# Tuning a nanobody against a Roseivirga carrier domain

The target was a carrier domain-containing protein from unclassified Roseivirga, and the sequence used may be just one domain of it. The site was a largely helical surface mixing hydrophobic and acidic side chains.

Target sequence: MTIEEIVSEVFNVSKEEVTEEKKFFDFAAWDSMSHMMLITTVEDSFQIQFEGEEIITMETIGQLKTLVSEKSTK

Starting nanobody (VHH): QVQLVESGGGLVQAGGSLRLSCAASGNILGVYINGWYRQTPGSQRELVATILSAPGSDAGNTNYVDSVKGRFTISGDNAKNTVYLQMSSLKPEDTAVYYCNLFIRDRGLRKLPDYWGQGTQVTVSS

Backbone model:
């Protein structure tokens, strides 16, 4: 799944609303549970692990995509 | 197990301030989100503010719903396992029961472990 597909599913929004500058908190469906679901789903889908510092500082879709790209590149 | 105890609620005049506390008992390991939610009778629980934290790190991302931005501040004291909600410039529409929530990332259980306090009443008189 793409990051846009995961975000669209977790926050129940269209993929057009999933832009790189969008903050997670600005999604109407965002709460503590949906945030942790997003993190876990991305880790499982891309077979990566985020560090605690990365999770607590991540704010936007663009930052998420950058971290995923960095951790997936060999 | 984690248990949460809220305190600091009460009656305050409009324009006043209150500081809510949420003390967690037990060991918290891993990344977690502390949140404050509020609820009025007949409505669903509404998110107010969140703070993301990890053991050994300064508190990270804080977020606020638009209705409280600039008036409320969420903060943490990791040494005391306590999260605070400083509420200033209170309005009658802030009247609600305030609940503390702790949501812990737990990869091993796949269950979404979350904990809720019993709630503390905040009443803002006009």
């Amino acid at each position: 799944m793409t990051i846009e597909e995961i975000v669209s599913e977790v926050f129940n929004v269209s993929k057009e609303e999933v832009t790189e500058e969008k903050k997670f908190f600005d999604f109407a469906a965002w709460d503590s549970m949906s945030h942790m679901m997003l993190i876990t789903t991305v880790e499982d889908s891309f077979q990566i692990q985020f560090e605690g510092e990365e999770i607590i500082t991540m704010e936007t879709i663009g930052q998420l995509k950058t971290l995923v790209s960095e951790k997936s590149t060999k | 197990q984690v248990q949460l105890v809220e305190s600091g609620g009460g009656l305050v005049q409009a324009g006043g301030s209150l500081r809510l506390s949420c003390a967690a008992s037990g060991n918290i390991l891993g990344v977690y989100i502390n949140g404050w939610y509020r609820q009025t009778p007949g409505s669903q629980r509404e998110l107010v503010a969140t703070i993301l934290s990890a053991p050994g790190s300064d508190a990270g991302n804080t977020n606020y719903v638009d209705s409280v931005k600039g008036r409320f501040t969420i903060s943490g004291d990791n040494a005391k396992n306590t999260v605070y909600l400083q509420m200033s410039s209170l309005k009658p529409e802030d009247t609600a029961v305030y609940y503390c929530n702790l949501f812990i990332r737990d990869r091993g259980l796949r269950k979404l472990p979350d904990y809720w306090g019993q709630g503390t009443q905040v009443t803002v008189s006009s």

All structures and outcomes were computed rather than measured, with each change's effect inferred from the modelled interface. Numbering is sequential along each chain, without an antibody scheme. Each variant was built on and compared with the best design so far, called the template.

At the start, binder Ile33 and Phe103 rested against the target helix bearing Ser32, while CDR2 covered target Ile56. The nanobody's framework met target Phe25 and Trp30, and binder Arg105 formed a salt bridge with target Glu43.

## CDR1 and CDR2 against the target helices

N34T+A54L+I104L was predicted to stabilize the complex and became the template. Binder Ala54 had touched target Gly52 and Ile56, and the longer leucine also reached Glu53. Binder Val31 gained target Ile56, and binder Ile33 gained target Trp30. Positions 34 and 104 made no steady contact, so better coverage by Leu54 was a plausible explanation, though it was not isolated.

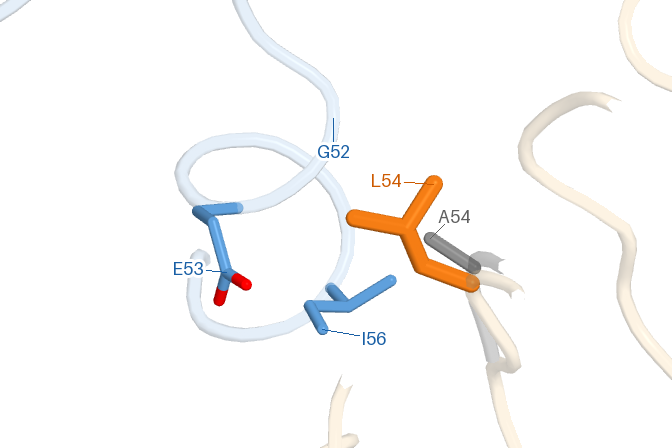
A54L beside target Gly52, Glu53 and Ile56, with the old side chain gray, the new one orange and target residues blue. Dashes in these pictures mark polar contacts in a single prediction; a bond that most other predictions lack is treated as absent in the text.

Y32L+T50D+S53G destabilized the predicted complex. Binder Leu32 leaned more fully on target Met36, while Asp50 traded threonine's contact with target Trp30 for hydrogen bonds to target Ser32. The pose shifted and binder Val31 lost target Gly52, Ile55 and Ile56, which may have outweighed the gains.

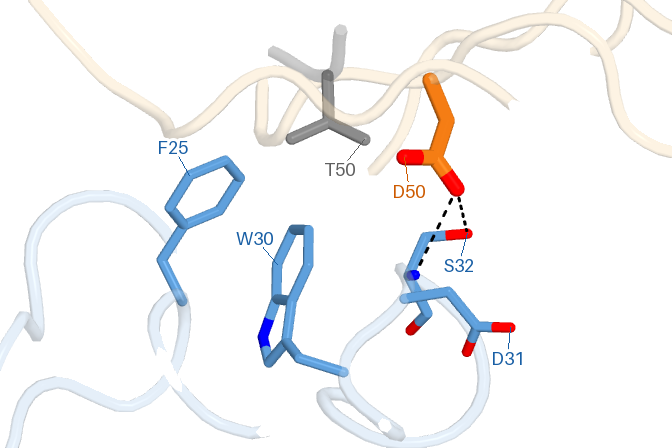
T50D with target Phe25, Trp30, Asp31 and Ser32.

Y32R alone was also predicted to destabilize the complex. Binder Tyr32 had only grazed target Met36, yet the variant could not be placed reliably. That slight contact did little to explain the result; perhaps the ring supported CDR1's shape.

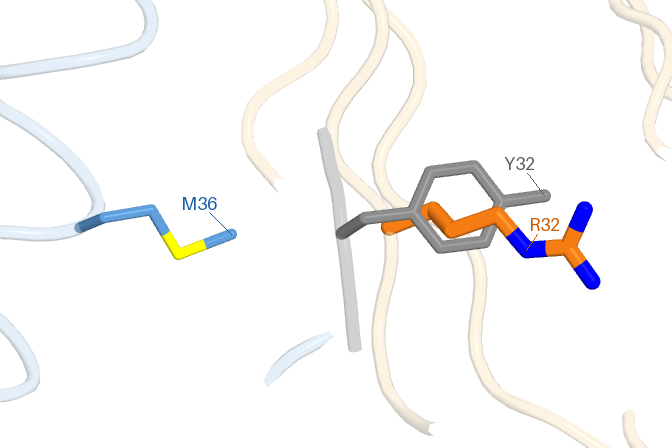
Y32R near target Met36, overlaid on the template's pose.

## Polar contacts and the neighbouring loops

R105I was predicted to destabilize the complex strongly. Besides pairing with target Glu43, binder Arg105 had hydrogen-bonded to the backbone of target Phe50 and lain against Ile55. No dependable pose emerged with isoleucine, probably because it lacks both the charge and the reach.

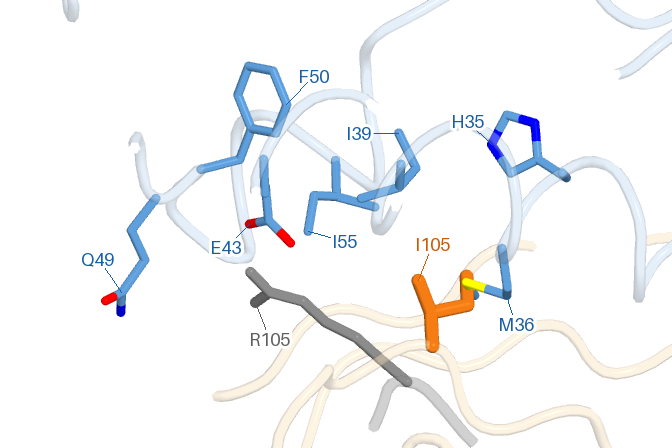
R105I on the template's pose, with target Glu43, Phe50 and Ile55.

A large predicted destabilization also followed Y32L+L52K+L54H, whose pose was unresolved. Binder Leu52 had contacted target His35 and Ile56, and binder Leu54 shared that isoleucine. Polar replacements may have suited this greasy spot poorly, though no single change could be blamed.

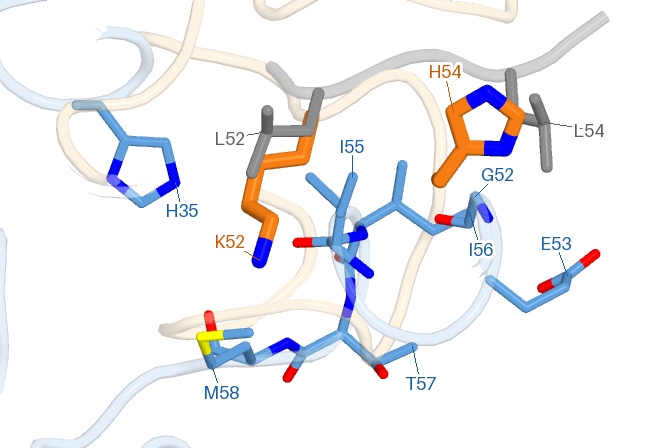
L52K and L54H on the template's pose, near target His35, Gly52, Glu53 and Ile56.

G35Q+S57L+D106N greatly destabilized the modelled complex and left its geometry uncertain. Leu57 could not keep serine's side-chain hydrogen bond to target Glu53. Binder Gly35 had sat just beside target Ser32, where glutamine might not fit, and binder Asp106 had only skimmed target Thr40.

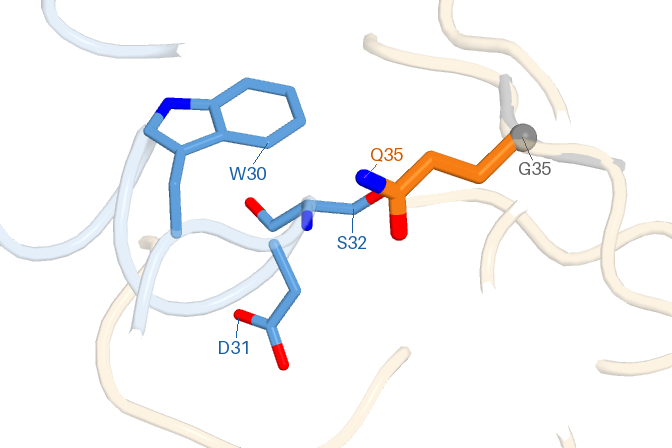
G35Q on the template's pose, beside target Trp30, Asp31 and Ser32.

R107Q left predicted stability about the same and was not kept. Binder Arg107 had hydrogen-bonded to target Gln49, whereas glutamine found no steady partner, suggesting that this contact was dispensable.

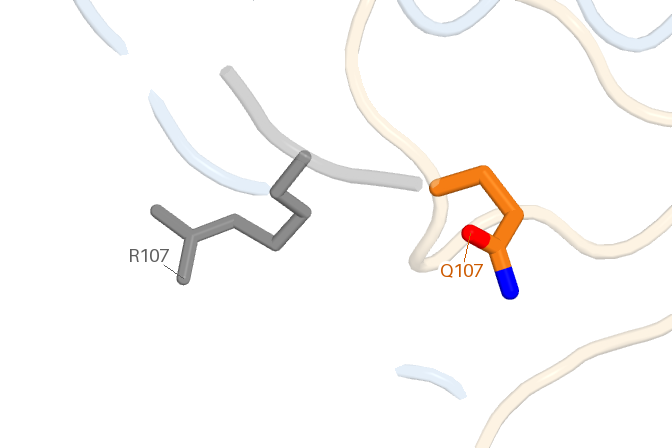
R107Q with the template laid onto the new pose and no target residue close enough to draw.

Y32L+S57A+R105D was predicted to destabilize the complex severely, and no reliable pose was found. Ala57 lacked the hydroxyl that had bonded to target Glu53, and Asp105 put a negative charge where arginine had paired with target Glu43. Losing the arginine was a likely contributor, given R105I.

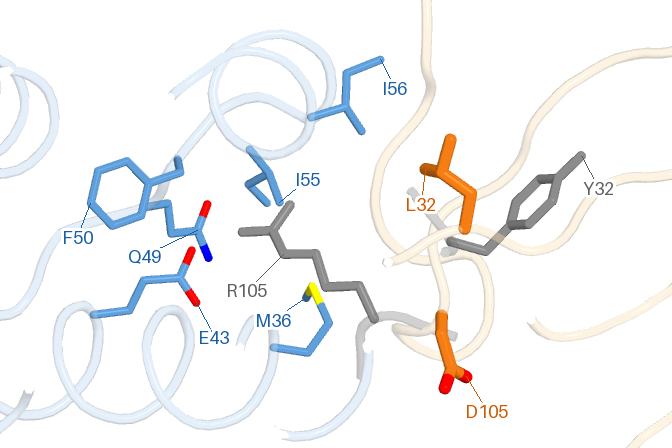
R105D and Y32L with target Met36, Glu43, Phe50 and Ile55.

T50P+S57A+N101P was computed to be destabilizing, again without a settled pose. Binder Thr50 had rested on target Trp30, Ser57 had bonded to target Glu53, and Asn101 had brushed target Ser32. Proline removes a backbone hydrogen-bond donor, so the strands supporting the loops may also have suffered.

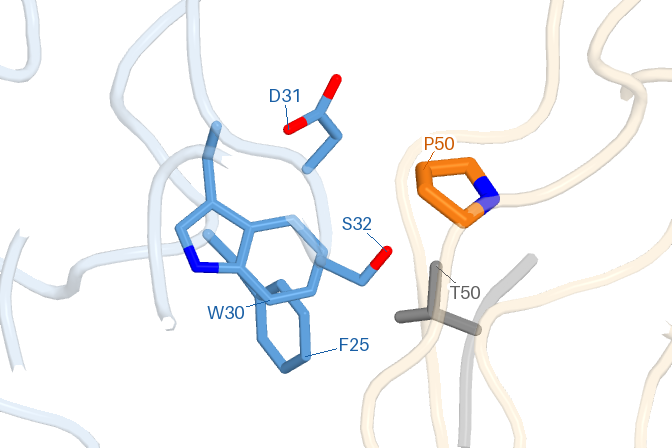
T50P near target Phe25, Trp30, Asp31 and Ser32.

## Along CDR3 and around target Ile56

P113S was predicted to stabilize the complex and was carried forward. Neither residue touched the target steadily, but binder Arg110 gained a salt bridge to target Asp44, and binder Arg105 gained target Met36 while losing its bond to target Phe50. Contacts from binder Ile33 to target Trp30 and binder Leu52 to target His35 also disappeared. Removing proline may have let CDR3 settle toward the acidic patch.

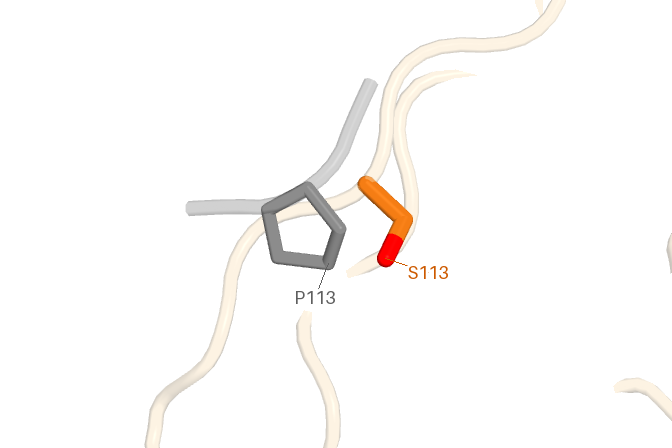
P113S, with no target residue near enough to show.

L52I+S53I+N101I sharply destabilized the predicted complex, leaving no trustworthy pose. Binder Leu52 had lain against target Ile56, while Ser53 and Asn101 had only grazed target Ile56 and Ser32, respectively. Branched hydrophobic side chains may have crowded those two formerly polar positions.

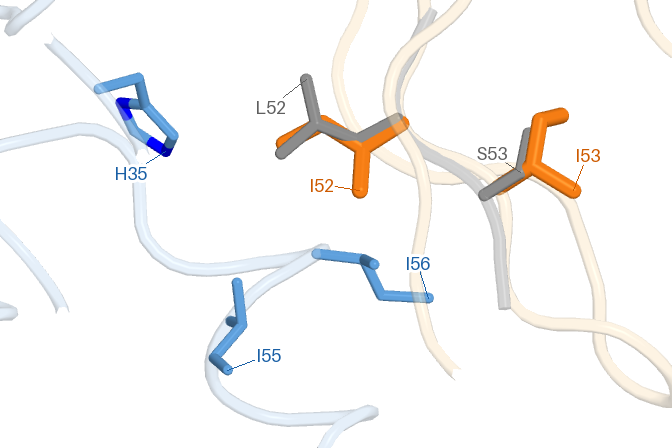
L52I and S53I on the template's pose, with target His35, Ile55 and Ile56.

For L52G+S53F+R110K, the prediction was a less stable complex. Gly52 gave up most contact with target Ile56, and Phe53 did not compensate. Binder Val31 and Leu54 also lost that isoleucine, and binder Ser57 lost its bond to target Glu53. Lys110 kept the positive charge but not the salt bridge to target Asp44, so either region could have contributed.

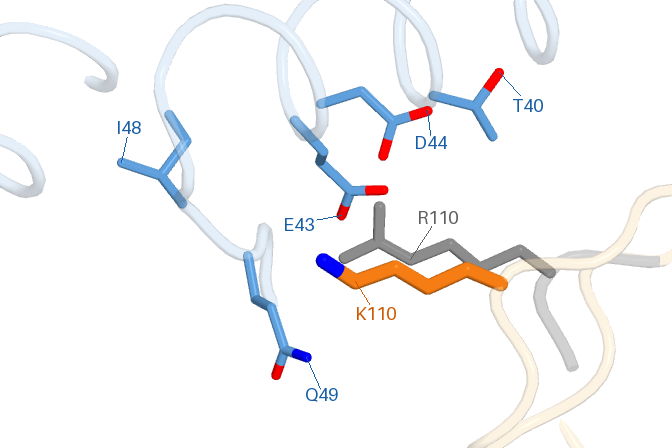
R110K near target Glu43, Asp44, Ile48 and Gln49.

G108V alone was predicted to destabilize the complex greatly. Binder Gly108 had no steady target contact and the variant could not be positioned, so contacts offered no explanation. CDR3 may have needed a backbone turn that glycine allows and valine resists.

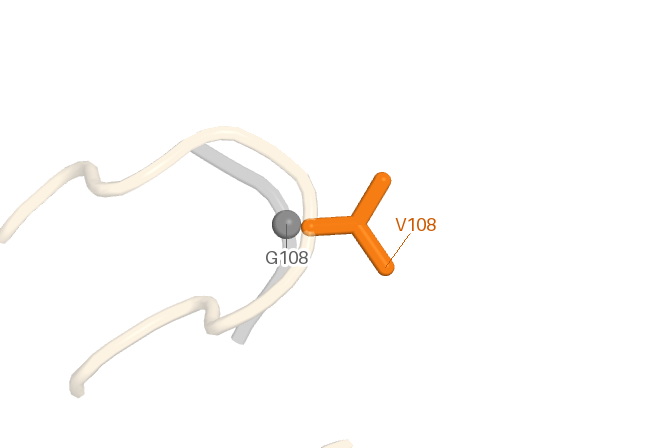
G108V, with no target residue within drawing range.

## The surface from target Ser32 to Ile56

I33L brought a large predicted destabilization. Binder Ile33 had nestled against target Ser32, His35 and Met36, whereas leucine gave no reliable pose. The two are the same size but branch differently, which suggested that shape mattered beyond hydrophobicity.

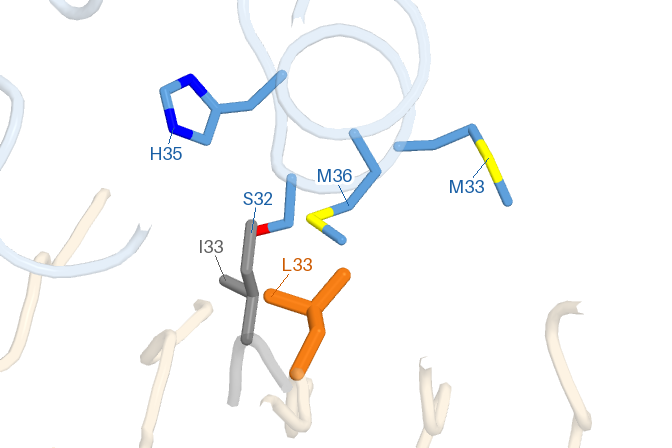
I33L with target Ser32, Met33, His35 and Met36.

L54F+F103Q+R107G was likewise predicted to be strongly destabilizing, with an uncertain pose. Binder Phe103 had covered target Ser32, Met33 and Met36, and glutamine was probably a poor partner for the methionines. Phe54 might also have crowded target Gly52, while binder Arg107 already lacked steady contact in this template.

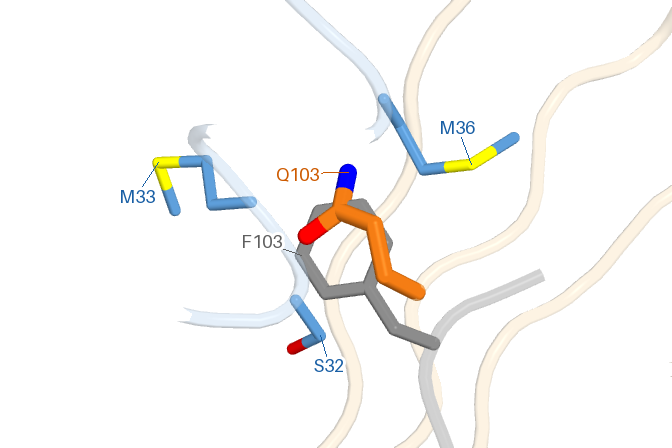
F103Q beside target Ser32, Met33 and Met36.

N101R severely destabilized the modelled complex. Binder Asn101 had lightly touched target Ser32, and the variant had no dependable placement. There may have been too little room for a long, charged side chain.

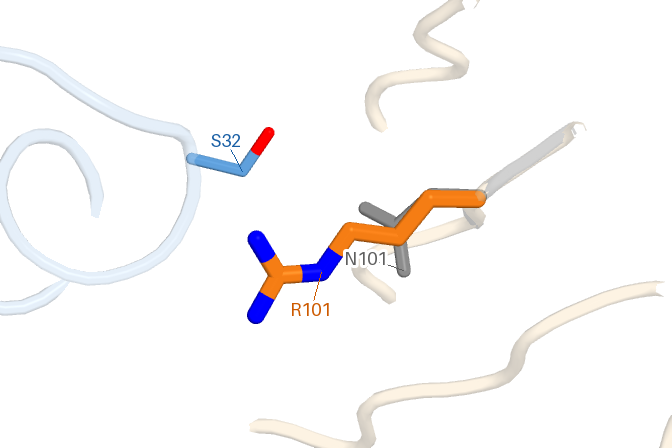
N101R on the template's pose, next to target Ser32.

L29D+L52I+K111R was predicted to stabilize the complex greatly and became the template. Binder Ile52 contacted target Ile56 as leucine had, and positions 29 and 111 had no steady contact before or after, so the contacts did not explain the gain. The result did suggest that L52I was not by itself responsible for the outcome of L52I+S53I+N101I.

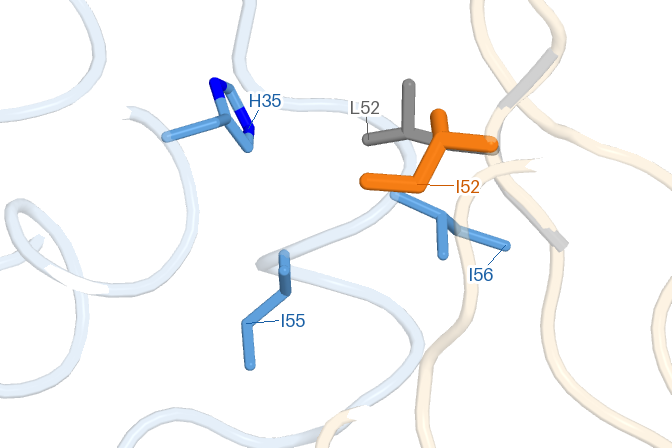
L52I with target His35, Ile55 and Ile56.

Y32I+A59I+F103A was predicted to destabilize the complex. Binder Ala103 kept target Ser32 and Met33 but no longer reached Met36, while contacts at binder positions 32 and 59 were unchanged. Binder Tyr37 gained hydrogen bonds to target Ser32, but binder Val31, Leu47 and Thr50 lost target Ile56, Phe25 and Trp30, respectively. The new polar bonds apparently did not repay the lost hydrophobic contact.

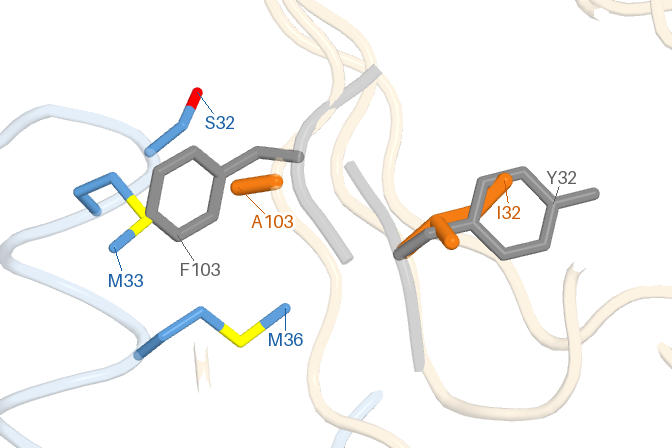
F103A and Y32I near target Ser32, Met33 and Met36.

## The whole interface

The best design carried L29D+N34T+L52I+A54L+I104L+K111R+P113S and was predicted to form a far more stable complex than the starting nanobody, with a confidently modelled interface.

Final sequence: QVQLVESGGGLVQAGGSLRLSCAASGNIDGVYITGWYRQTPGSQRELVATIISLPGSDAGNTNYVDSVKGRFTISGDNAKNTVYLQMSSLKPEDTAVYYCNLFLRDRGLRRLSDYWGQGTQVTVSS

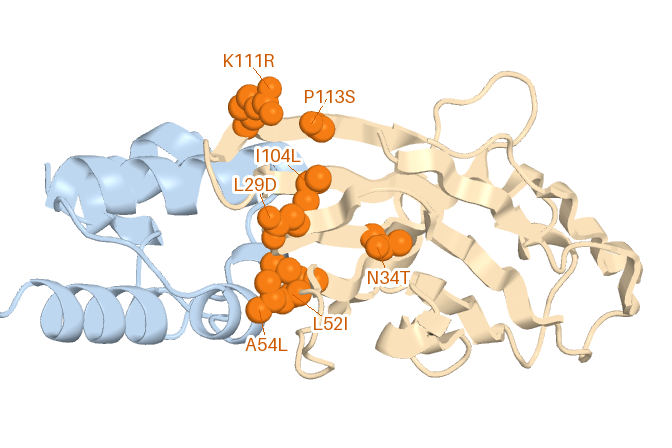
The final complex, with the target pale blue, the binder pale orange and side chains differing from the start as orange spheres.

The predictions favor closely fitted hydrophobic side chains over this target's helices. Binder Ile33 and Phe103 cover the stretch from target Ser32 to Met36, helped by binder Leu112, while aliphatic residues at binder positions 31, 52 and 54 surround target Ile56. Binder Leu47, Thr50 and Asn63 meet target Phe25 and Trp30, and binder Asn61 hydrogen-bonds to the target backbone, although the framework positions were never varied.

At target Glu43 and Asp44, the predictions favor arginine at binder position 105 and, less certainly, 110, on a CDR3 with glycine at 108 and serine rather than proline at 113. They disfavor leucine at binder position 33, arginine at 32 or 101, isoleucine at 105 and valine at 108. The combined changes argue more tentatively against polar residues at 52 and 54, glycine at 52, and giving up the aromatic ring at 103.